Side-chain recognition between a minibinder and an anti-sigma factor antagonist

The starting design was a 69-residue helical minibinder set against an anti-sigma factor antagonist from Streptosporangiaceae. Every structure and outcome here reflects a computer prediction of the interface, and none was measured in a laboratory.

Target sequence: MAIPLEITVSDHQAASVVALAGELDIATGDVLRGAIRDLIQRGRVRLVVDASVLQFCDSYGLEALLEMHDTLREAGGSMCLAGVHGVLRLVLDVTGTETLKIRPTPAEALADVLVAPVRDVTMSERRERPALSGLA

Starting design: MEELLREAIEDFLRQAEEAPPEARQHYLGRFEEQLEFLIPVAKEAGLSEEEVREIFEEQLAGYLRKVAQ

In silico complex, binder last:
Amino acid sequence: MAIPLEITVSDHQAASVVALAGELDIATGDVLRGAIRDLIQRGRVRLVVDASVLQFCDSYGLEALLEMHDTLREAGGSMCLAGVHGVLRLVLDVTGTETLKIRPTPAEALADVLVAPVRDVTMSERRERPALSGLA
Amino acid sequence: MEELLREAIEDFLRQAEEAPPEARQHYLGRFEEQLEFLIPVAKEAGLSEEEVREIFEEQLAGYLRKVAQ
């Protein structure tokens, strides 16, 4: 029985919740990357990654999360993890990484990303994206 | 640290208990992969690899005895 990564996206005002179910590893990391890049292309850059029912994450899965955090920051947005538990929570607690913001619940993470300030990356995105995507 | 490691292991074993019997071997295989993920982190926190493996094996052995009853 295979347990792939299933992603469900729901929109909440200017933010979107990306709920992860199943296993995030070297085989499924591209599923996460594709989903987040698609959201960025749609102008959705304030993301909550809900890991409350994520059943497995290894070092490759963590690397994918960190990469997507950086990609969102480059797009002028932000990412907050919610519901992190088990081994992933232990790893994040021990490493003390300030890169990934973590909240206990999706509701708290939503509040965090909805009030996050817009950064210099938004100015870079403005120069690039409004000129190209404004044709619609 | 050691308490946090035991809690993380216990959480994963609970998932294996809740899984259908036909999925159990899959979760046990993933459990062993979690050990490889944890060892470098636990070493940064001051545990030796041997200590981590001992805790992992103790928890797994307890789980296997429980399931085999």

The binder's second helix ran across the site. At one end, its His26 and Arg30 met the target's acidic loop residues Glu23 and Asp25. Further along, its Gln34, Phe37, Leu38 and Val41 covered a largely nonpolar surface that included target Phe56, Leu62, Val87, Leu90, Val91 and Val94. The binder's first helix lay alongside, against target Gly86, Val87 and Leu90.

The first step made the substitutions Asp11→Glu + Val41→Phe, and the modelled interface improved. Asp11 had only grazed target His85 and Gly86, whereas the longer glutamate lay against His85 and hydrogen-bonded to it. Phe41 kept the valine's contacts with target Val91 and Val94 and also reached Thr95. Either extension could have contributed, and both entered the working design.

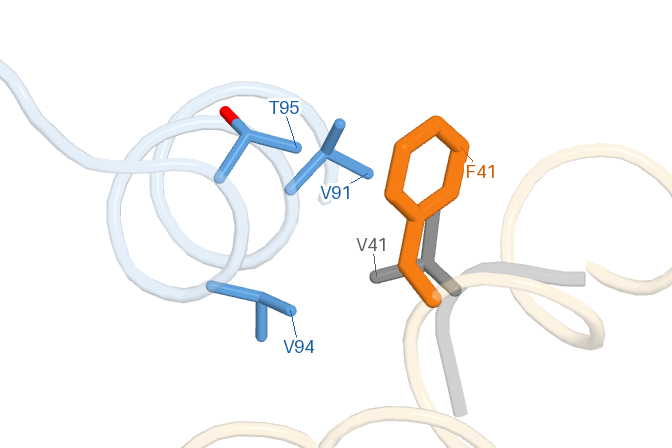
Val41→Phe beside target Val91, Val94 and Thr95, with the old side chain in gray, the new one in orange and target residues in blue. Only one of the repeated predictions is pictured each time, with dashes for its possible hydrogen bonds; the discussion ignores those that don't recur across predictions.

Glu22→Asp left the modelled interface essentially unchanged. Glu22, in the binder's second helix, had only brushed target Met1, and the shorter aspartate found no lasting partner. Binder Arg30 also stopped packing against target Glu23. Position 22 appeared too peripheral for this shortening to matter, and glutamate stayed.

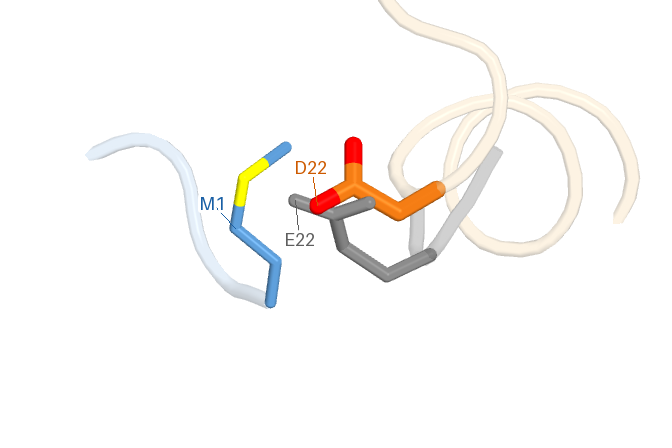
Glu22→Asp shown with target Met1.

Leu4→Glu + Glu44→Arg was expected to help. In the first helix, Glu4 touched target Leu90 as the leucine had. In the second, Arg44 settled against target Val94, which the glutamate had scarcely reached, plausibly using the nonpolar stem of its long side chain. Binder Ala8 gained contact with Leu90 and binder His26 gained a hydrogen bond to the target's Met1 backbone, although Arg30 lost its packing on Glu23. The pair was carried forward, with the share of each unresolved.

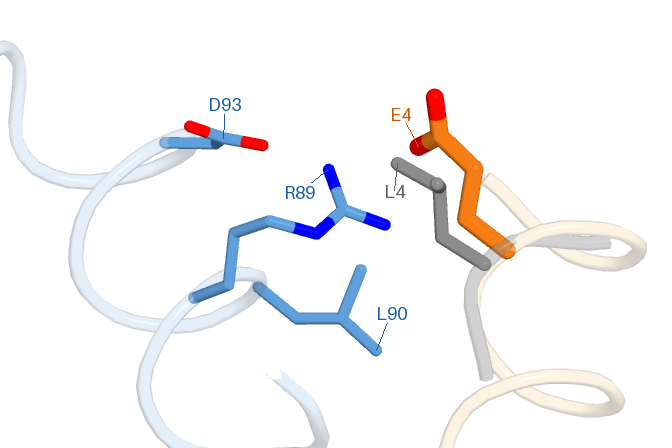
Leu4→Glu near target Arg89, Leu90 and Asp93.

With His26→Arg + Phe41→Ala, the design was expected to be a weaker binder. His26 had packed against target Ile3 and Glu23 and hydrogen-bonded to Glu23 and the Met1 backbone. Arginine exchanged all of this for a salt bridge to Asp25. Ala41 touched target Val91 and Val94 but fell short of Thr95, while binder Ala8 lost target Leu90 and binder Glu33 lost target Phe56. The new ion pair apparently did not offset these losses, and neither substitution was kept.

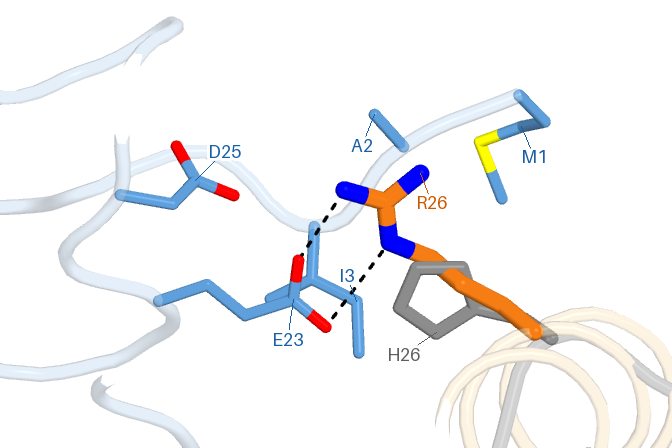
His26→Arg among target Met1, Ala2, Ile3, Glu23 and Asp25.

Leu38→Tyr improved the modelled interface greatly. In the working design, Leu38 had rested on target Val87 alone, but the tyrosine spanned Val87 and Leu90. Its neighbors benefited too, with binder Phe37 reaching target Leu88 and binder Phe41 regaining Val94. The broad ring probably covered this aliphatic surface more fully and helped seat the whole helix. Tyr38 joined the working design.

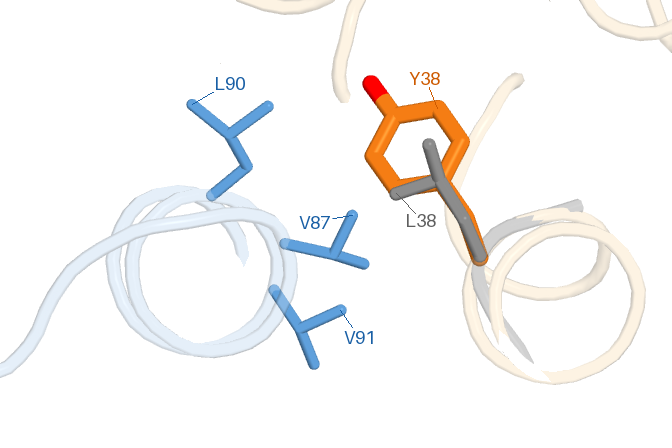
Leu38→Tyr against target Val87, Leu90 and Val91.

Gln34→Ser + Arg44→His was expected to hurt. Gln34 had lain against target Phe56 and Val87 while hydrogen-bonding to the backbone of Cys57. The short serine lost that bond and hardly reached either side chain. His44 preserved the contact with target Val94, so position 34 was the likelier source of the loss, though it was not changed alone. The working design retained Gln34 and Arg44.

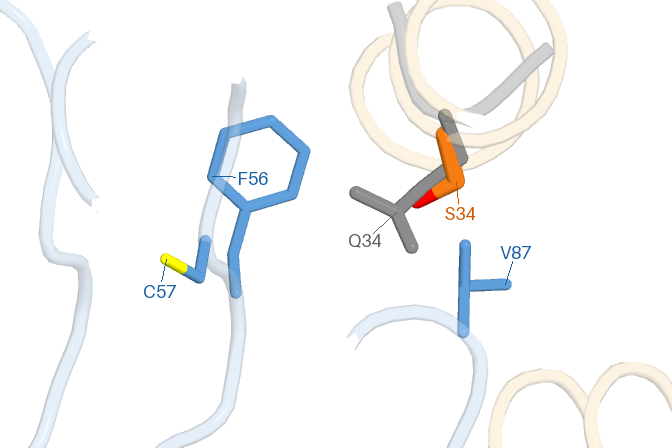
Gln34→Ser beside target Phe56, Cys57 and Val87.

After Phe41→Leu, the modelled interface deteriorated sharply. The phenyl ring had covered target Val91, Val94 and Thr95, and with leucine the binder could no longer be placed reliably. A flat ring may have suited this patch better than a branched chain. Lost bulk was not a full explanation, since earlier designs with the smaller valine or alanine had still docked. Phe41 stayed.

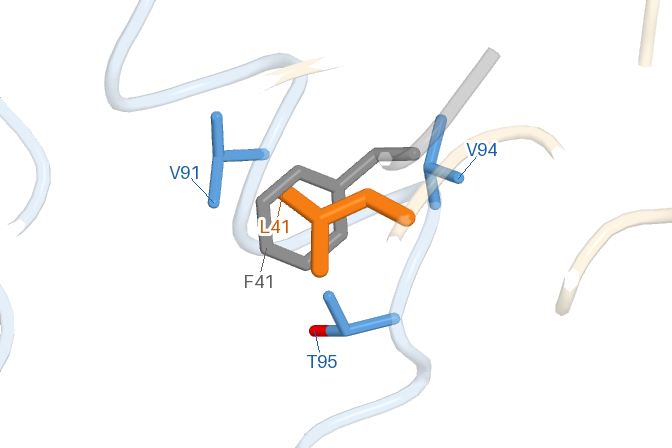
Phe41→Leu with target Val91, Val94 and Thr95.

Arg30→Trp + Phe41→Ile was expected to give a much weaker binder. Arg30 had formed salt bridges with target Glu23 and Asp25 and leaned on Phe56. Tryptophan removed that positive charge, while isoleucine removed the ring over target Val91, Val94 and Thr95. No dependable binding arrangement emerged, so the damage could not be divided between them, and both were dropped.

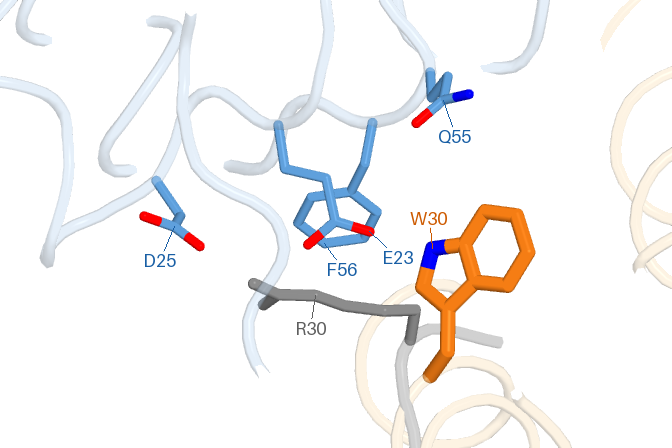
Arg30→Trp, laid onto the earlier design's pose, with target Glu23, Asp25, Gln55 and Phe56.

Glu11→His + Phe37→Lys was expected to hurt severely. Phe37 had sat at the center of the interface, between the target's Cys57, Asp58 and Ser59 and its nonpolar Leu62, Val87, Leu88 and Val91. Burying a lysine there would probably be costly, even near Asp58. The variant also gave up Glu11, the hydrogen-bond partner of target His85. Its position on the target was uncertain, and it was set aside.

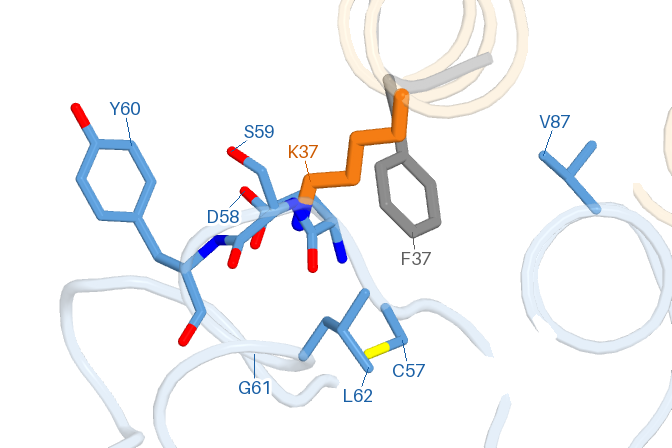
Phe37→Lys, laid onto the earlier design's pose, with target Cys57, Asp58, Ser59, Leu62 and Val87.

The modelled interface deteriorated greatly with Arg30→Trp + Glu33→Lys. Trp30 packed against target Ile3, Glu23, Gln55 and Phe56 and hydrogen-bonded to Glu23, but both salt bridges were gone. Lys33 kept the contact with Phe56 and removed a negative charge close to target Asp58. In the binder's first helix, Ala8 lost Val87, and Glu11 and Gln15 lost their hydrogen bonds to target His85 and the Gln55 backbone. Wider packing and relief of a repulsion seemingly could not replace these interactions, and the pair was discarded.

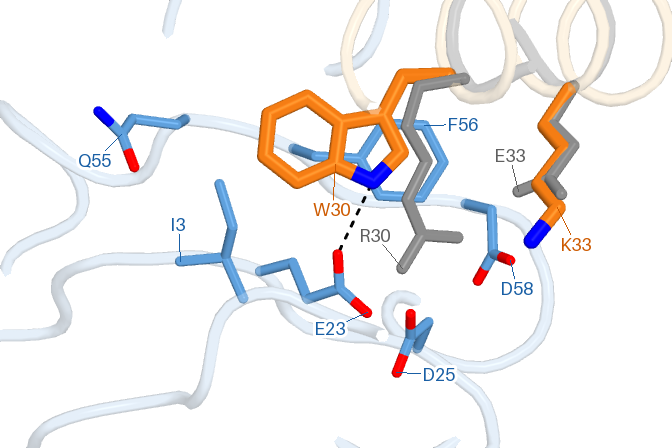
Arg30→Trp + Glu33→Lys with target Ile3, Glu23, Asp25, Gln55, Phe56 and Asp58.

Glu11→Phe + Phe37→Tyr made for a far weaker expected binder. The complex was too uncertain for new contacts to be assigned. Phe11 could not supply the glutamate's hydrogen bond to target His85, and the tyrosine hydroxyl may have been hard to accommodate in the pocket lined by target Leu62, Leu88 and Val91. Either could have been responsible, and neither was adopted.

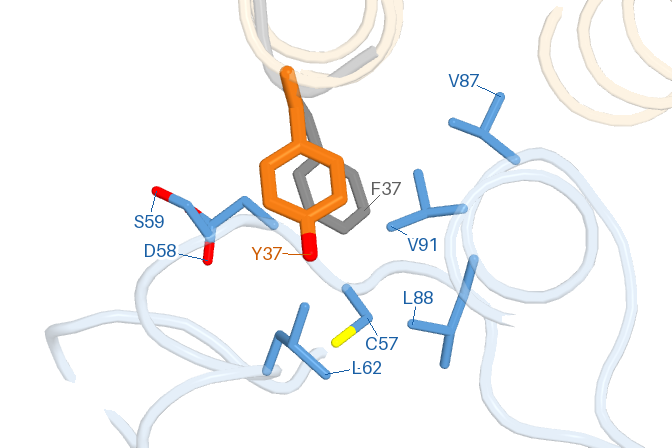
Phe37→Tyr, laid onto the earlier design's pose, with target Cys57, Asp58, Ser59, Leu62, Val87, Leu88 and Val91.

For Ala8→Leu + Phe37→Asp, the modelled interface deteriorated drastically. Ala8 had fitted against target Gly86, Val87 and Leu90, where leucine may have been too bulky. Aspartate replaced the central ring with a short, charged group, unsuited to nonpolar surroundings and liable to repel target Asp58. The binder found no convincing placement, and the working design was left as it stood.

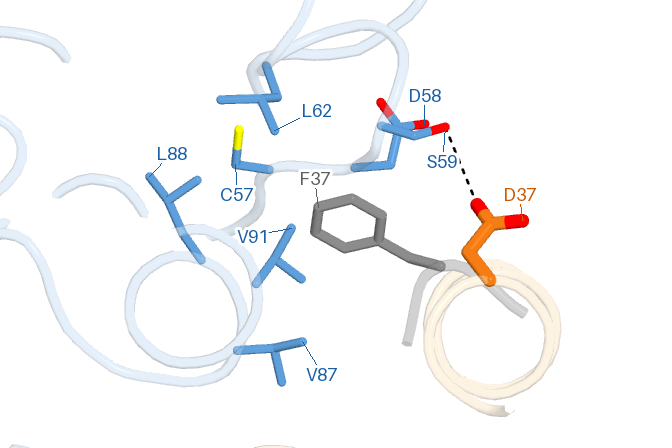
Phe37→Asp among target Cys57, Asp58, Ser59, Leu62, Val87, Leu88 and Val91.

Phe37→Leu on its own was expected to hurt badly. Leucine held on to target Leu62 and Val87 but lost Cys57, Asp58, Ser59, Leu88 and Val91, and the binder shifted on the target. Nonpolar character alone thus seemed insufficient at this position, where the size and shape of the phenyl ring probably mattered as well. Phe37 was retained.

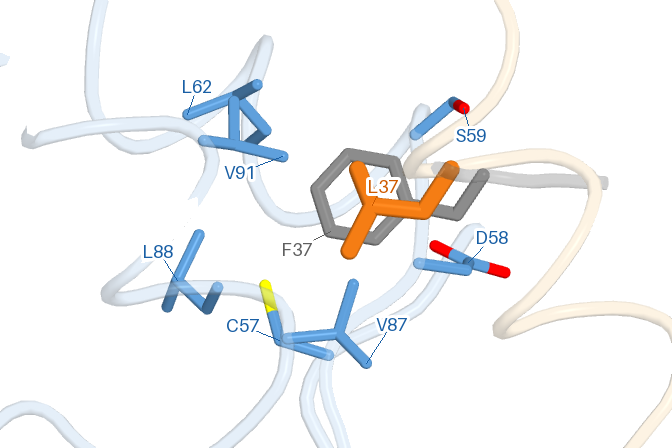
Phe37→Leu among target Cys57, Asp58, Ser59, Leu62, Val87, Leu88 and Val91.

His26→Arg + Arg30→Ile yielded a design expected to be a much weaker binder. It removed both the histidine that bonded to target Met1 and Glu23 and the arginine that bridged Glu23 and Asp25. No reliable complex was predicted, which suggested that an arginine one helical turn away could not stand in for these two. The variant was not kept.

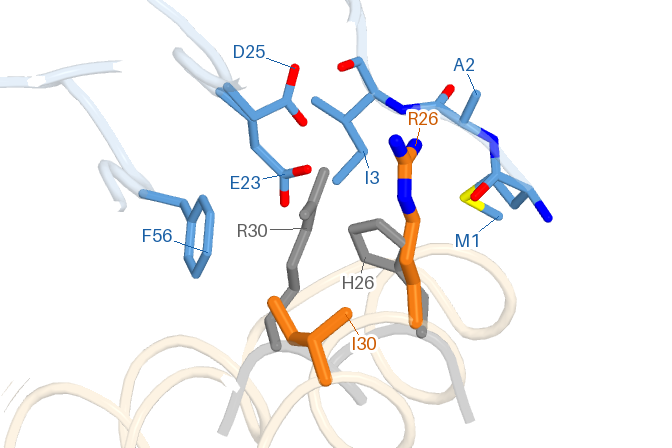
His26→Arg + Arg30→Ile, laid onto the earlier design's pose, with target Met1, Ala2, Ile3, Glu23, Asp25 and Phe56.

Under Gln34→Trp, the modelled interface deteriorated markedly. The indole packed on target Val87 and Leu90, abandoning Phe56 and the hydrogen bond to the Cys57 backbone. Binder Phe12 and Arg30 gained packing on target Phe56 and Glu23, respectively, but binder Leu5, Ala8 and Phe37 lost Leu90, Val87 and Leu88. Binder Glu4 also came near the like-charged target Asp93. Together with the serine result, this suggested a need for glutamine's particular reach and amide group, and Gln34 stayed.

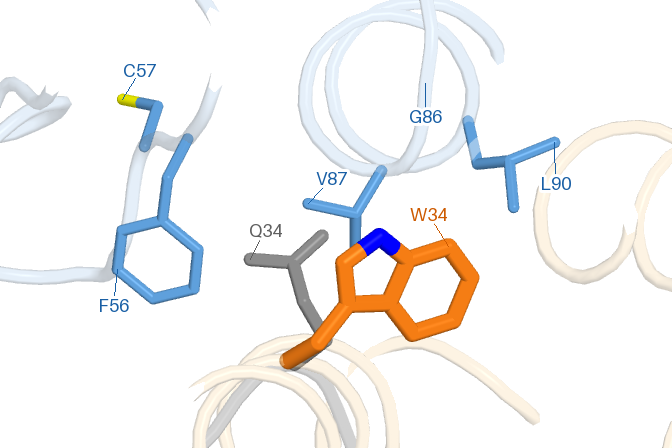
Gln34→Trp with target Phe56, Cys57, Gly86, Val87 and Leu90.

Arg30→Ser + Phe41→Ile was expected to hurt greatly. Serine, short and neutral, could not reproduce the salt bridges to target Glu23 and Asp25, and isoleucine again replaced the ring on target Val91, Val94 and Thr95. The binder's placement became uncertain, leaving the two effects inseparable, and both substitutions were discarded.

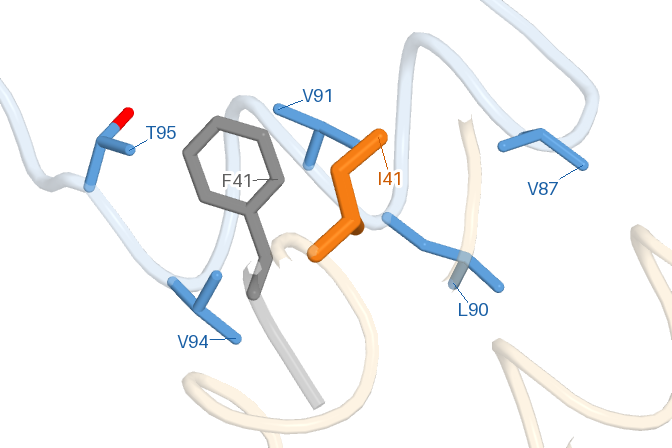
Phe41→Ile, laid onto the earlier design's pose, with target Val87, Leu90, Val91, Val94 and Thr95.

The best design overall was the one reached at the fifth step, carrying Leu4→Glu + Asp11→Glu + Leu38→Tyr + Val41→Phe + Glu44→Arg. Its interface was predicted with confidence, and it was expected to be a far stronger binder than the starting design.

Final design: MEEELREAIEEFLRQAEEAPPEARQHYLGRFEEQLEFYIPFAKRAGLSEEEVREIFEEQLAGYLRKVAQ

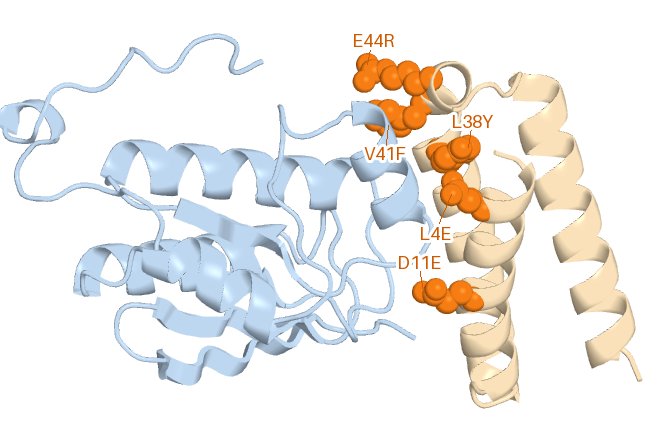
The whole final complex, with the target in pale blue, the binder in pale orange and the side chains that differ from the start as orange spheres.

For this target, the predictions favored three aromatic side chains on the binder's second helix: Phe37 in the pocket around target Leu62, Leu88 and Val91, Tyr38 across Val87 and Leu90, and Phe41 over Val91, Val94 and Thr95. Leucine was clearly inferior at each position. Beside them, the preferred residue at binder position 34 was glutamine, whose amide reached the target's Cys57 backbone.

On evidence from paired substitutions only, the predictions also favored binder Arg30 and His26 facing the target's acidic loop, Glu11 reaching target His85, a small Ala8 against target Gly86, and Arg44 along target Val94. They weighed against placing a charge or hydroxyl at binder position 37, giving up the positive charge at 30, and putting either a much shorter or a much bulkier side chain at 34.